# Designing a minibinder against an Aspergillus RBP protein

Our target is an RBP protein from Aspergillus, and the sequence we work with may be just one domain of it. The site we will look at combines a helical surface with neighbouring loops.

Here is the target: MQFETPIPSEVVPIPDGTNGYRWIMTSQERAHIAGLLDTDESAIPRGGNVMMRERAVCTSCGKHSGLDDLVHSALDRGIHGRTYMLDILQNGAKENSPKHYITCSGCGTLHDGGFGCYGYEKWFA

And here is our starting binder, 65 residues long: VSPEEIREIMRRSDLAFISFRQERQLIRLVMEYLRRRGRGRGGADISEEEIERLARRLFRRHFRD

Predicted structure:
Amino acid sequence: MQFETPIPSEVVPIPDGTNGYRWIMTSQERAHIAGLLDTDESAIPRGGNVMMRERAVCTSCGKHSGLDDLVHSALDRGIHGRTYMLDILQNGAKENSPKHYITCSGCGTLHDGGFGCYGYEKWFA
Amino acid sequence: VSPEEIREIMRRSDLAFISFRQERQLIRLVMEYLRRRGRGRGGADISEEEIERLARRLFRRHFRD
């Protein structure tokens, strides 16, 4: 396959005793996101948001789930704008999200659940 | 359709980067919309996909970023 293999997620201890998973973005993911957000790749951080689970692998095409999948879906569905998504990537989510499924941006397959993000701010303090 | 069913439909979808507060508010908005529709039209089942699309539209309308 032509997809880069991401390095293992960084484990981030959460105050409630569970683990968060920081998805470290590949060069492909950062380039993909920069294109989706119509911005320069240098604006996209190398360390991703803290997620509630490890990456999955798409059952149809073998792409590792990534923040690029979430950005693609949010824009495609129109639920978030580019400025908002860039802010989330640069500064982190403000609040924890409910867990949800992920759609592969490579092939469109809805696969696997348990995805969500941890909020950065006082929810952890 | 119950609030719990709507929540499960939303959680089986790809609604990333929303908060639990937004989820609760969105469930209420979907319920109210369906209640008004049911009162104004003959009964027809609404599919999971239709609920998903409705939730996305209501999110865009009420939580624009």

Every structure and binding outcome you will meet is computed, not measured.

The binder lays a loop between its first two helices across the site. There, Ala16 and Phe17 make backbone hydrogen bonds to target His80, and the Phe17 ring sits among target Leu70, Met85, Ile88 and Cys117. Binder helix 1 meets target Tyr101, helix 2 meets the loop from Glu95 to Pro98, and helix 3 and the tail cover Arg77 to Gly81.

We compare each candidate with the parent sequence, meaning the best design so far. Substitutions are always in the binder.

## Candidate 1: Phe59Tyr

When Phe59Tyr is introduced, the predicted complex is much weaker. Phe59, in helix 3, rests against target Ile79 and His80. Tyrosine keeps the ring and adds only a hydroxyl, yet the model cannot place this candidate reliably, so we have no new contacts to explain the drop.

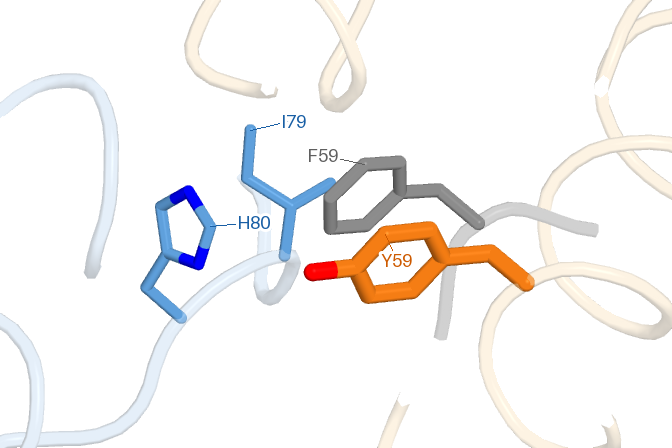
Phe59Tyr beside target Ile79 and His80, with the old side chain in gray, the new one in orange and target residues in blue. Each close-up shows one of several predicted models, with close polar atoms joined by dashes; a bond that most other predictions lack is treated as absent in the text.

## Candidate 2: Phe17Leu

The Phe17Leu variant's predicted affinity seems far lower than the parent's. In the binder loop, Phe17 contacts target Leu70, His80, Met85, Ile88 and Cys117. Leucine is also hydrophobic, but smaller and not flat, so it may fill this pocket poorly. No dependable structure emerges to check that idea.

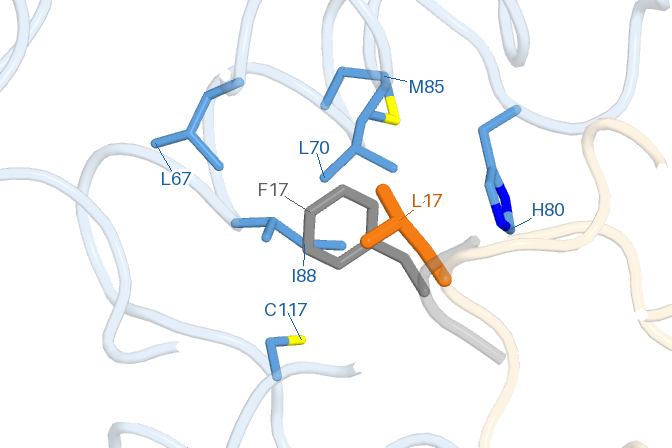
Phe17Leu among target Leu67, Leu70, His80, Met85, Ile88 and Cys117.

## Candidate 3: Ala16Pro

According to the prediction, the Ala16Pro variant binds better than the parent. Ala16 touches target Leu70 and hydrogen-bonds through its backbone to His80. Proline keeps both interactions and also reaches Ser73 and Ala74 on the target helix. Its ring restricts the backbone too, so we can infer a snugger fit and perhaps a loop that costs less to order. This becomes our parent sequence.

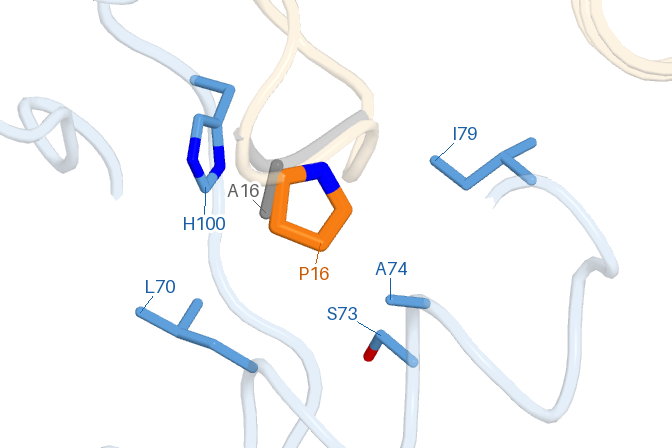
Ala16Pro with target Leu70, Ser73, Ala74, Ile79 and His100.

## Candidate 4: Ser13Arg + Leu15Pro

Predicted affinity following Ser13Arg + Leu15Pro decreases sharply. In the parent, Ser13 ends helix 1 with a backbone hydrogen bond to target Tyr101, and Leu15, in the loop, leans on target Ile79. The candidate's placement is uncertain. Arginine adds bulk and proline constrains the backbone, but we cannot say which matters.

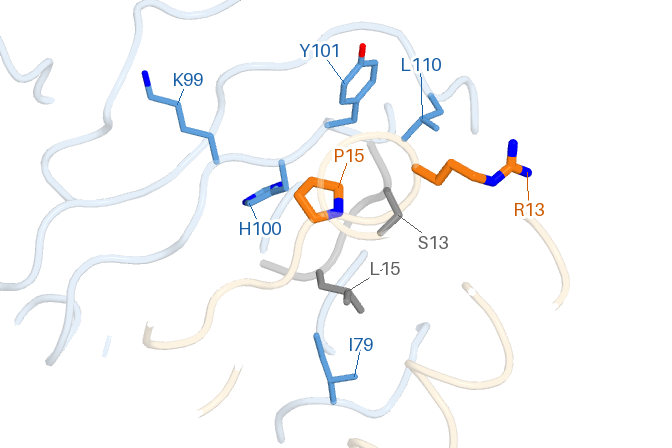
Ser13Arg + Leu15Pro, laid onto the parent's pose, near target Ile79, Lys99, His100, Tyr101 and Leu110.

## Candidate 5: Phe17Leu + Arg60Ile

With Phe17Leu + Arg60Ile, the modelled complex is much weaker. Leu17 keeps the backbone bond to target His80 and still touches Met85 and Cys117, but loses Leu70 and Ile88. In helix 3, Ile60 stays against target Gly78 but cannot make arginine's hydrogen bond to the Arg77 backbone. Either loss could contribute, and a new bond from binder Arg64 to the Gly78 backbone apparently does not compensate.

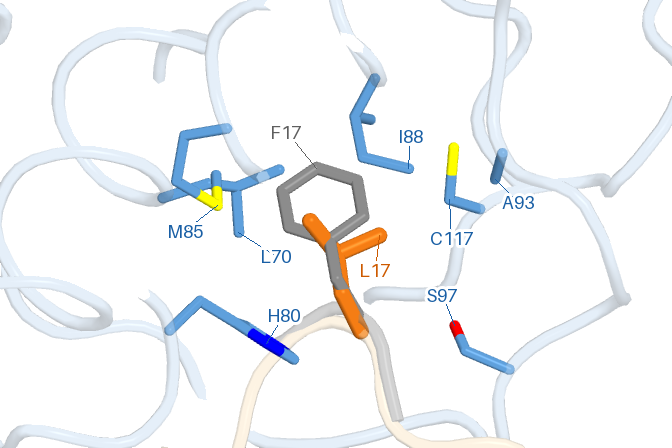
Phe17Leu in this double variant, with target Leu70, His80, Met85, Ile88 and Cys117.

## Candidate 6: Arg12Tyr + Phe59Tyr

The computed affinity of Arg12Tyr + Phe59Tyr appears far lower than the parent's. Both tyrosines keep their predecessors' partners: target Tyr101 for position 12 in helix 1, and Ile79 and His80 for position 59. Elsewhere, binder Ser13 loses its backbone bond to Tyr101, while binder Phe20 gains one to target Asn96. These shifts do not clearly account for so large a drop.

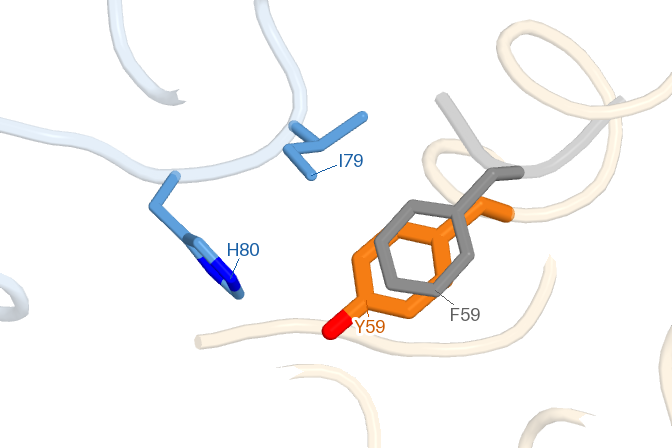
Phe59Tyr in this double variant, against target Ile79 and His80.

## Candidate 7: Arg12Gly

The prediction has Arg12Gly binding far worse than the parent. Arg12 lies against target Tyr101, whereas glycine hardly reaches it. Glycine also tends to destabilize helices, so both packing and helix 1 may suffer. New interactions, including a salt bridge from binder Asp14 to target Arg77, do not rescue the candidate.

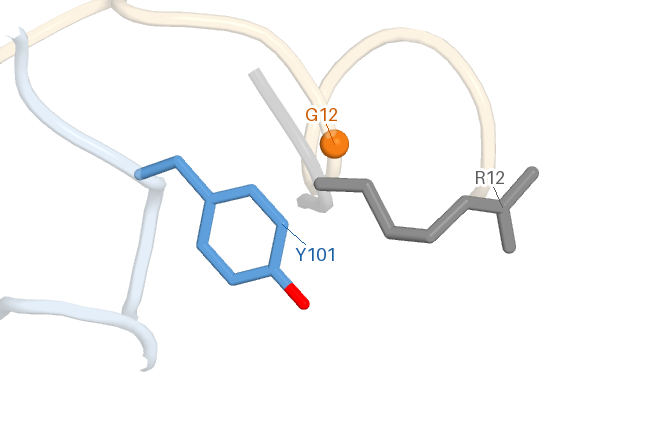
Arg12Gly next to target Tyr101.

## Candidate 8: Phe59Asp

After Phe59Asp, expected affinity falls steeply. The ring that covered target Ile79 and His80 gives way to a short, charged side chain that only grazes Ile79. Binder Arg60 also lets go of target Arg77 and Gly78, although binder Glu52 gains a salt bridge to Arg77. Removing the ring plausibly unseats this part of helix 3.

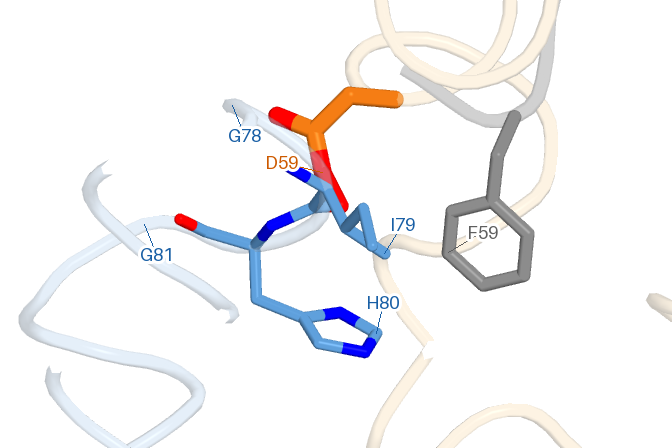
Phe59Asp, with the old binder laid onto the new pose, near target Gly78, Ile79, His80 and Gly81.

## Candidate 9: Arg60Glu

When we introduce Arg60Glu, the predicted complex is much weaker, and its arrangement is uncertain. You might expect glutamate to suit the nearby target Arg77. But Arg60 bonds to that residue's backbone, presumably donating to its carbonyl oxygen, and a charged glutamate cannot do that.

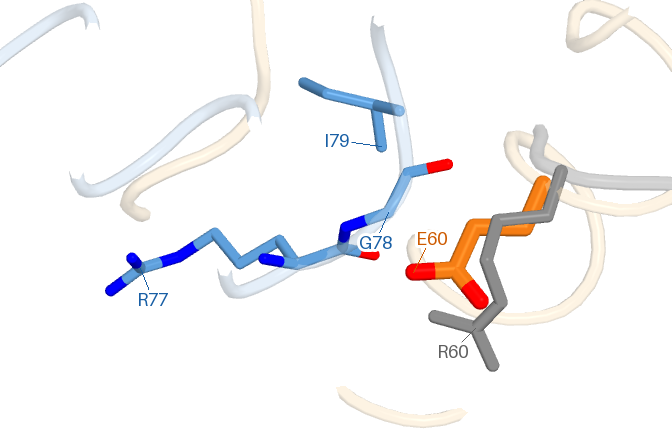
Arg60Glu, laid onto the parent's pose, beside target Arg77, Gly78 and Ile79.

## Candidate 10: Arg60Met

Arg60Met seemingly has a far lower predicted affinity than the parent. Methionine is long and flexible like arginine, and it keeps the contact with target Gly78. The bond to the Arg77 backbone disappears, however, and binder Glu52 pairing with Arg77 does not make up for it. Together with isoleucine and glutamate, this suggests that position 60 needs a hydrogen-bond donor as well as reach.

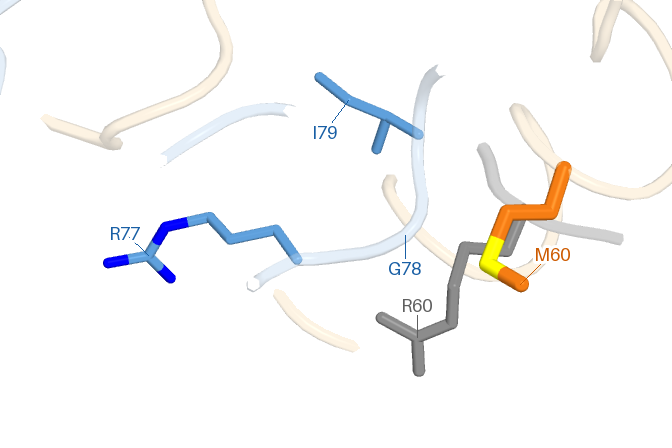
Arg60Met beside target Arg77, Gly78 and Ile79.

## Candidate 11: Ser19Asn

According to the model, Ser19Asn binds far worse than the parent. Ser19 sits just before helix 2, touching target Glu95. Asparagine is polar too, but larger, so space may be tight here. With no trustworthy structure for the candidate, that remains a guess.

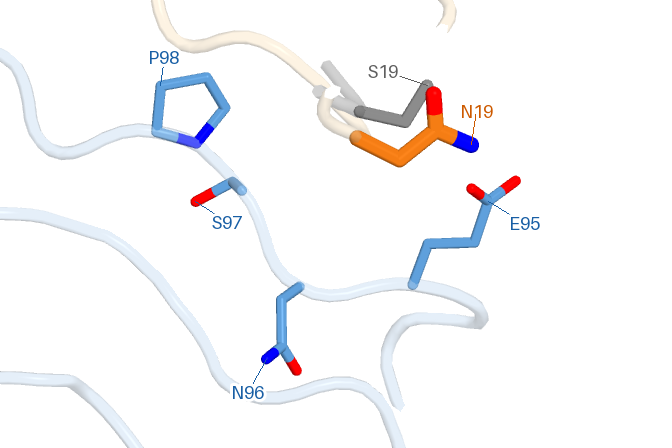
Ser19Asn, laid onto the parent's pose, near target Glu95, Asn96, Ser97 and Pro98.

## Candidate 12: Phe17Leu

Following Phe17Leu, now alone on the Pro16 parent, predicted affinity decreases greatly. Leucine holds on to target His80, Met85 and Cys117 but gives up Leu70 and Ile88. Its neighbours loosen as well: binder Pro16 leaves Leu70, and binder Asp14 loses a backbone bond to target Arg77. The phenylalanine ring therefore seems to help seat the whole loop.

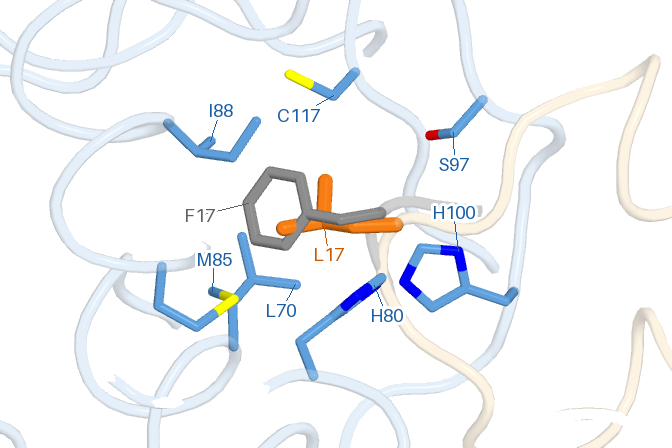
Phe17Leu with target Leu70, His80, Met85, Ile88 and Cys117.

## Candidate 13: Arg11Glu + Phe17Leu

With Arg11Glu + Phe17Leu in place, the computed complex is much weaker. Arg11, in helix 1, only brushes the target loop from Pro98 to Tyr101, and the candidate has no well-defined placement. Since Phe17Leu alone already gives a large predicted loss, we learn little about reversing the charge at position 11.

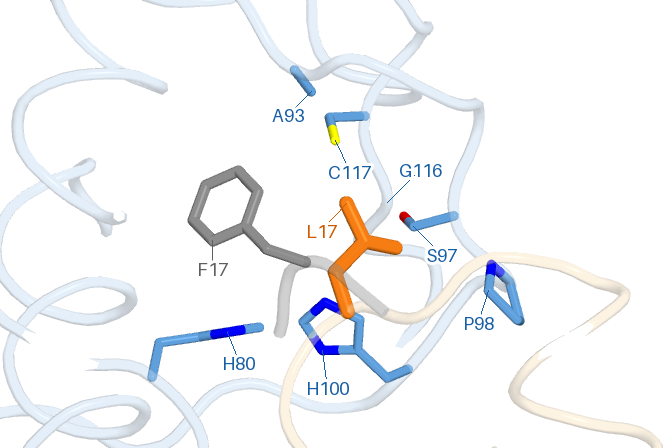
Phe17Leu in this double variant, laid onto the parent's pose, near target His80, Ser97, Pro98, His100 and Cys117.

## Candidate 14: Phe17Met + Ile18Val

The modelled affinity of Phe17Met + Ile18Val looks far lower than the parent's. Methionine replaces the rigid ring in the pocket with a flexible chain, and valine shortens the loop residue that touches target Pro98. Either could loosen the fit, but without a reliable structure we cannot separate them.

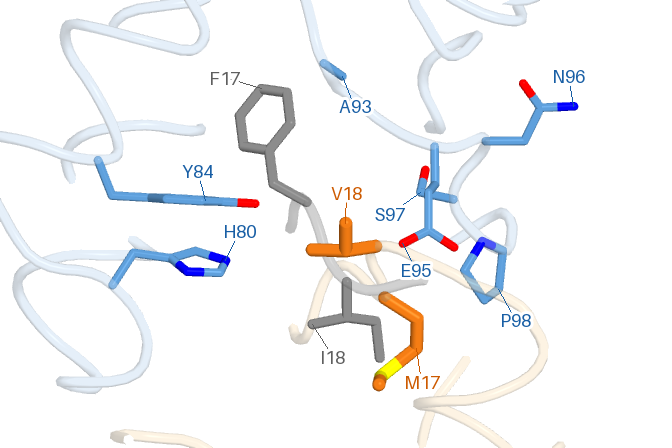
Phe17Met + Ile18Val, laid onto the parent's pose, near target His80, Tyr84, Glu95, Ser97 and Pro98.

## Candidate 15: Ser19His

Ser19His is predicted to bind far worse than the parent. A bulky ring replaces the small serine beside target Glu95, and the model finds no convincing arrangement. Both larger residues tried here fare poorly, which suggests crowding, or a role for serine in starting helix 2.

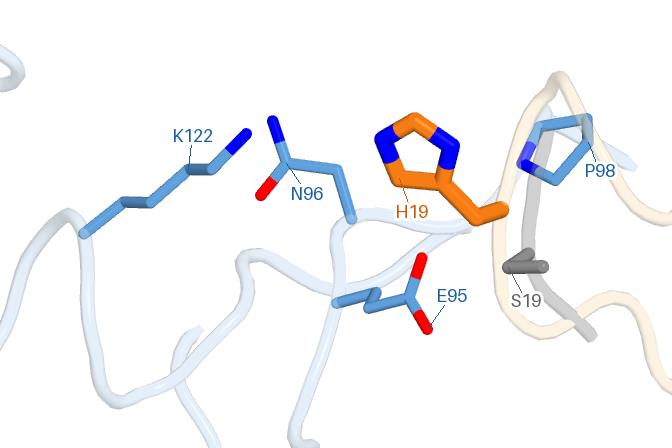
Ser19His, laid onto the parent's pose, near target Glu95, Asn96, Pro98 and Lys122.

## Candidate 16: Phe20Ala

Computed affinity drops steeply after Phe20Ala. At the start of helix 2, Phe20 spreads over target Asn96, Ser97 and Pro98. Alanine loses that packing and instead makes a backbone hydrogen bond to Asn96, while binder Ser19 gains a bond to target Glu95. These polar gains apparently cannot replace the surface the ring covers.

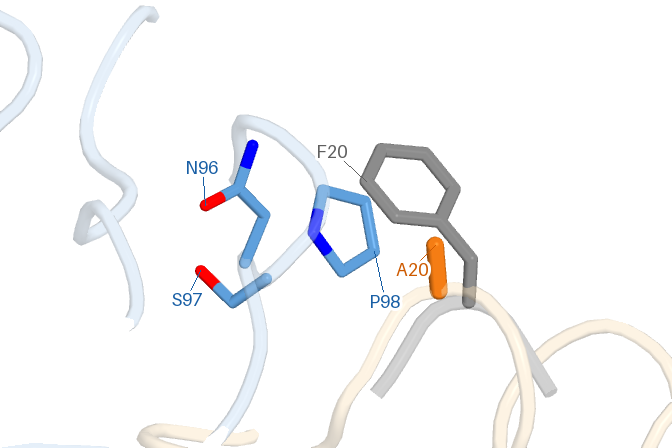
Phe20Ala against target Asn96, Ser97 and Pro98.

## Candidate 17: Phe17Ile

When Phe17Ile is introduced, the modelled complex is much weaker, with no dependable placement. Isoleucine branches close to the backbone and probably cannot span the pocket formed by target Leu70, Met85, Ile88 and Cys117. As with leucine, being hydrophobic does not seem sufficient.

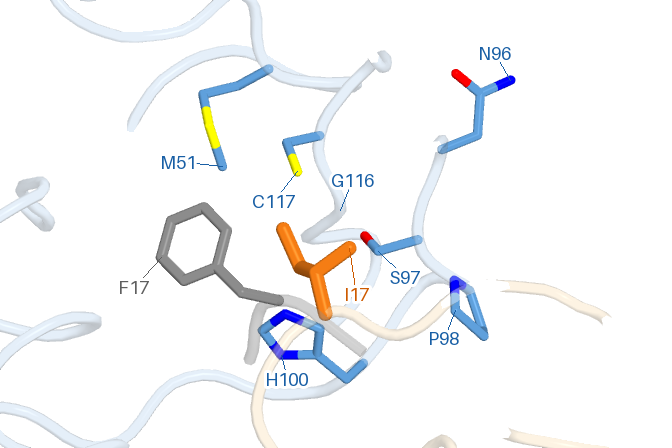
Phe17Ile, laid onto the parent's pose, near target Met51, Ser97, Pro98, His100 and Cys117.

## Candidate 18: Arg11Trp + Phe17Met

The predicted affinity of Arg11Trp + Phe17Met appears far below the parent's. Tryptophan adds bulk where Arg11 skims the target loop, and methionine again removes the pocket's ring. The structure is uncertain. The result fits the other substitutions at position 17, but neither change is isolated here.

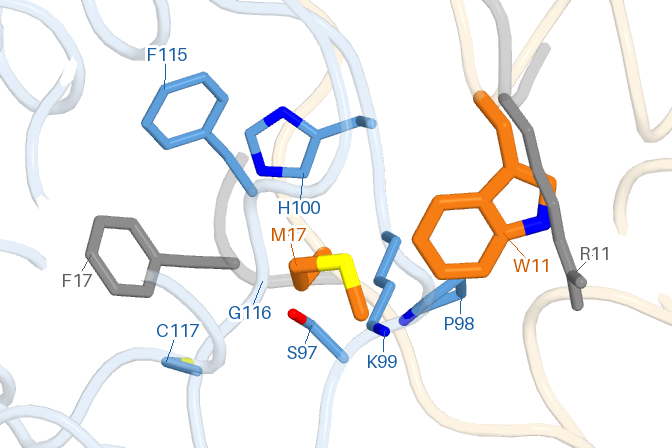
Arg11Trp + Phe17Met, laid onto the parent's pose, near target Pro98, Lys99, His100, Phe115 and Cys117.

## Candidate 19: Asp14Gly + Phe59Tyr

According to the prediction, Asp14Gly + Phe59Tyr binds better than the parent. In the binder loop, Asp14 hydrogen-bonds to target Ser73 and Thr103 and lies against Arg77, Tyr101 and Ile102. Glycine gives all that up, keeping only the backbone bond to Arg77. Binder Ser13 switches its backbone bond from Tyr101 to Arg77, and binder Pro16 trades target Ala74 for His100. Tyr59 covers target Ile79 and His80, as phenylalanine did.

Perhaps glycine lets the loop settle differently, or avoids the cost of burying a charge. Phe59Tyr fares poorly in candidates 1 and 6, so its effect may depend on context, but Asp14Gly is never tried alone and the credit stays with the pair. We keep both.

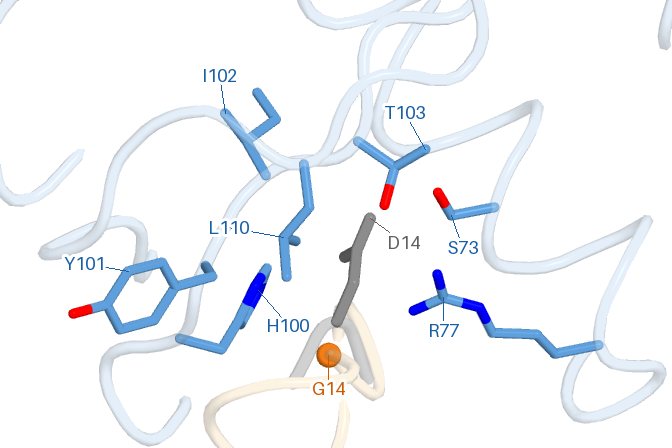
Asp14Gly in this double variant, with target Ser73, Arg77, His100, Tyr101, Ile102 and Thr103.

## Asp14Gly + Ala16Pro + Phe59Tyr

Our best design carries these three substitutions. It is predicted to bind far better than the starting binder, and its interface is modelled with confidence.

Here is its sequence: VSPEEIREIMRRSGLPFISFRQERQLIRLVMEYLRRRGRGRGGADISEEEIERLARRLYRRHFRD

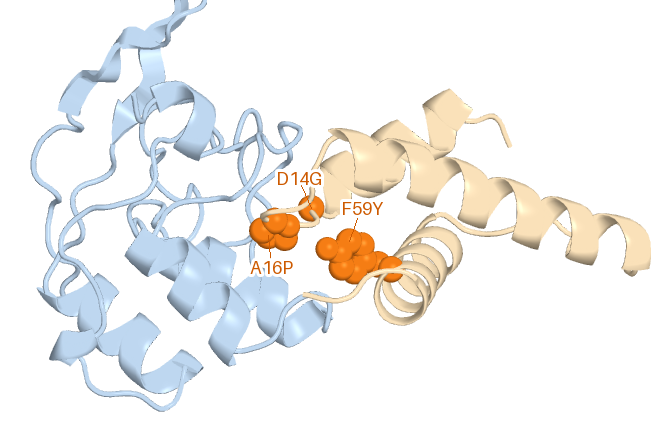
The whole final complex, with the target in pale blue, the binder in pale orange and the side chains that differ from the start as orange spheres.

So what does this target want? The predictions favor a binder loop held by backbone hydrogen bonds to target Arg77 and His80. They favor phenylalanine at binder position 17, filling the pocket of target Leu70, Met85, Ile88 and Cys117, and proline at 16, against target Leu70 and Ser73. Glycine at 14 is favored in the company of tyrosine at 59.

Around that loop, they favor arginine at binder position 12 against target Tyr101, a small serine at 19, and an aromatic ring at 20 over target Asn96 to Pro98. Helix 3 does best with a ring at 59 over target Ile79 and His80, and with arginine at 60 bonding to the Arg77 backbone. Binder Arg21 pairs with target Glu95 and binder Asp65 bonds to target His80, though no candidate tests either.

The predictions argue against aliphatic side chains at 17, larger residues at 19, stripping the side chain at 12 or 20, aspartate at 59, and losing the donor at 60. They also caution against judging by added hydrogen bonds or salt bridges alone: on this site, the favored designs keep their aromatic packing and a closely seated loop.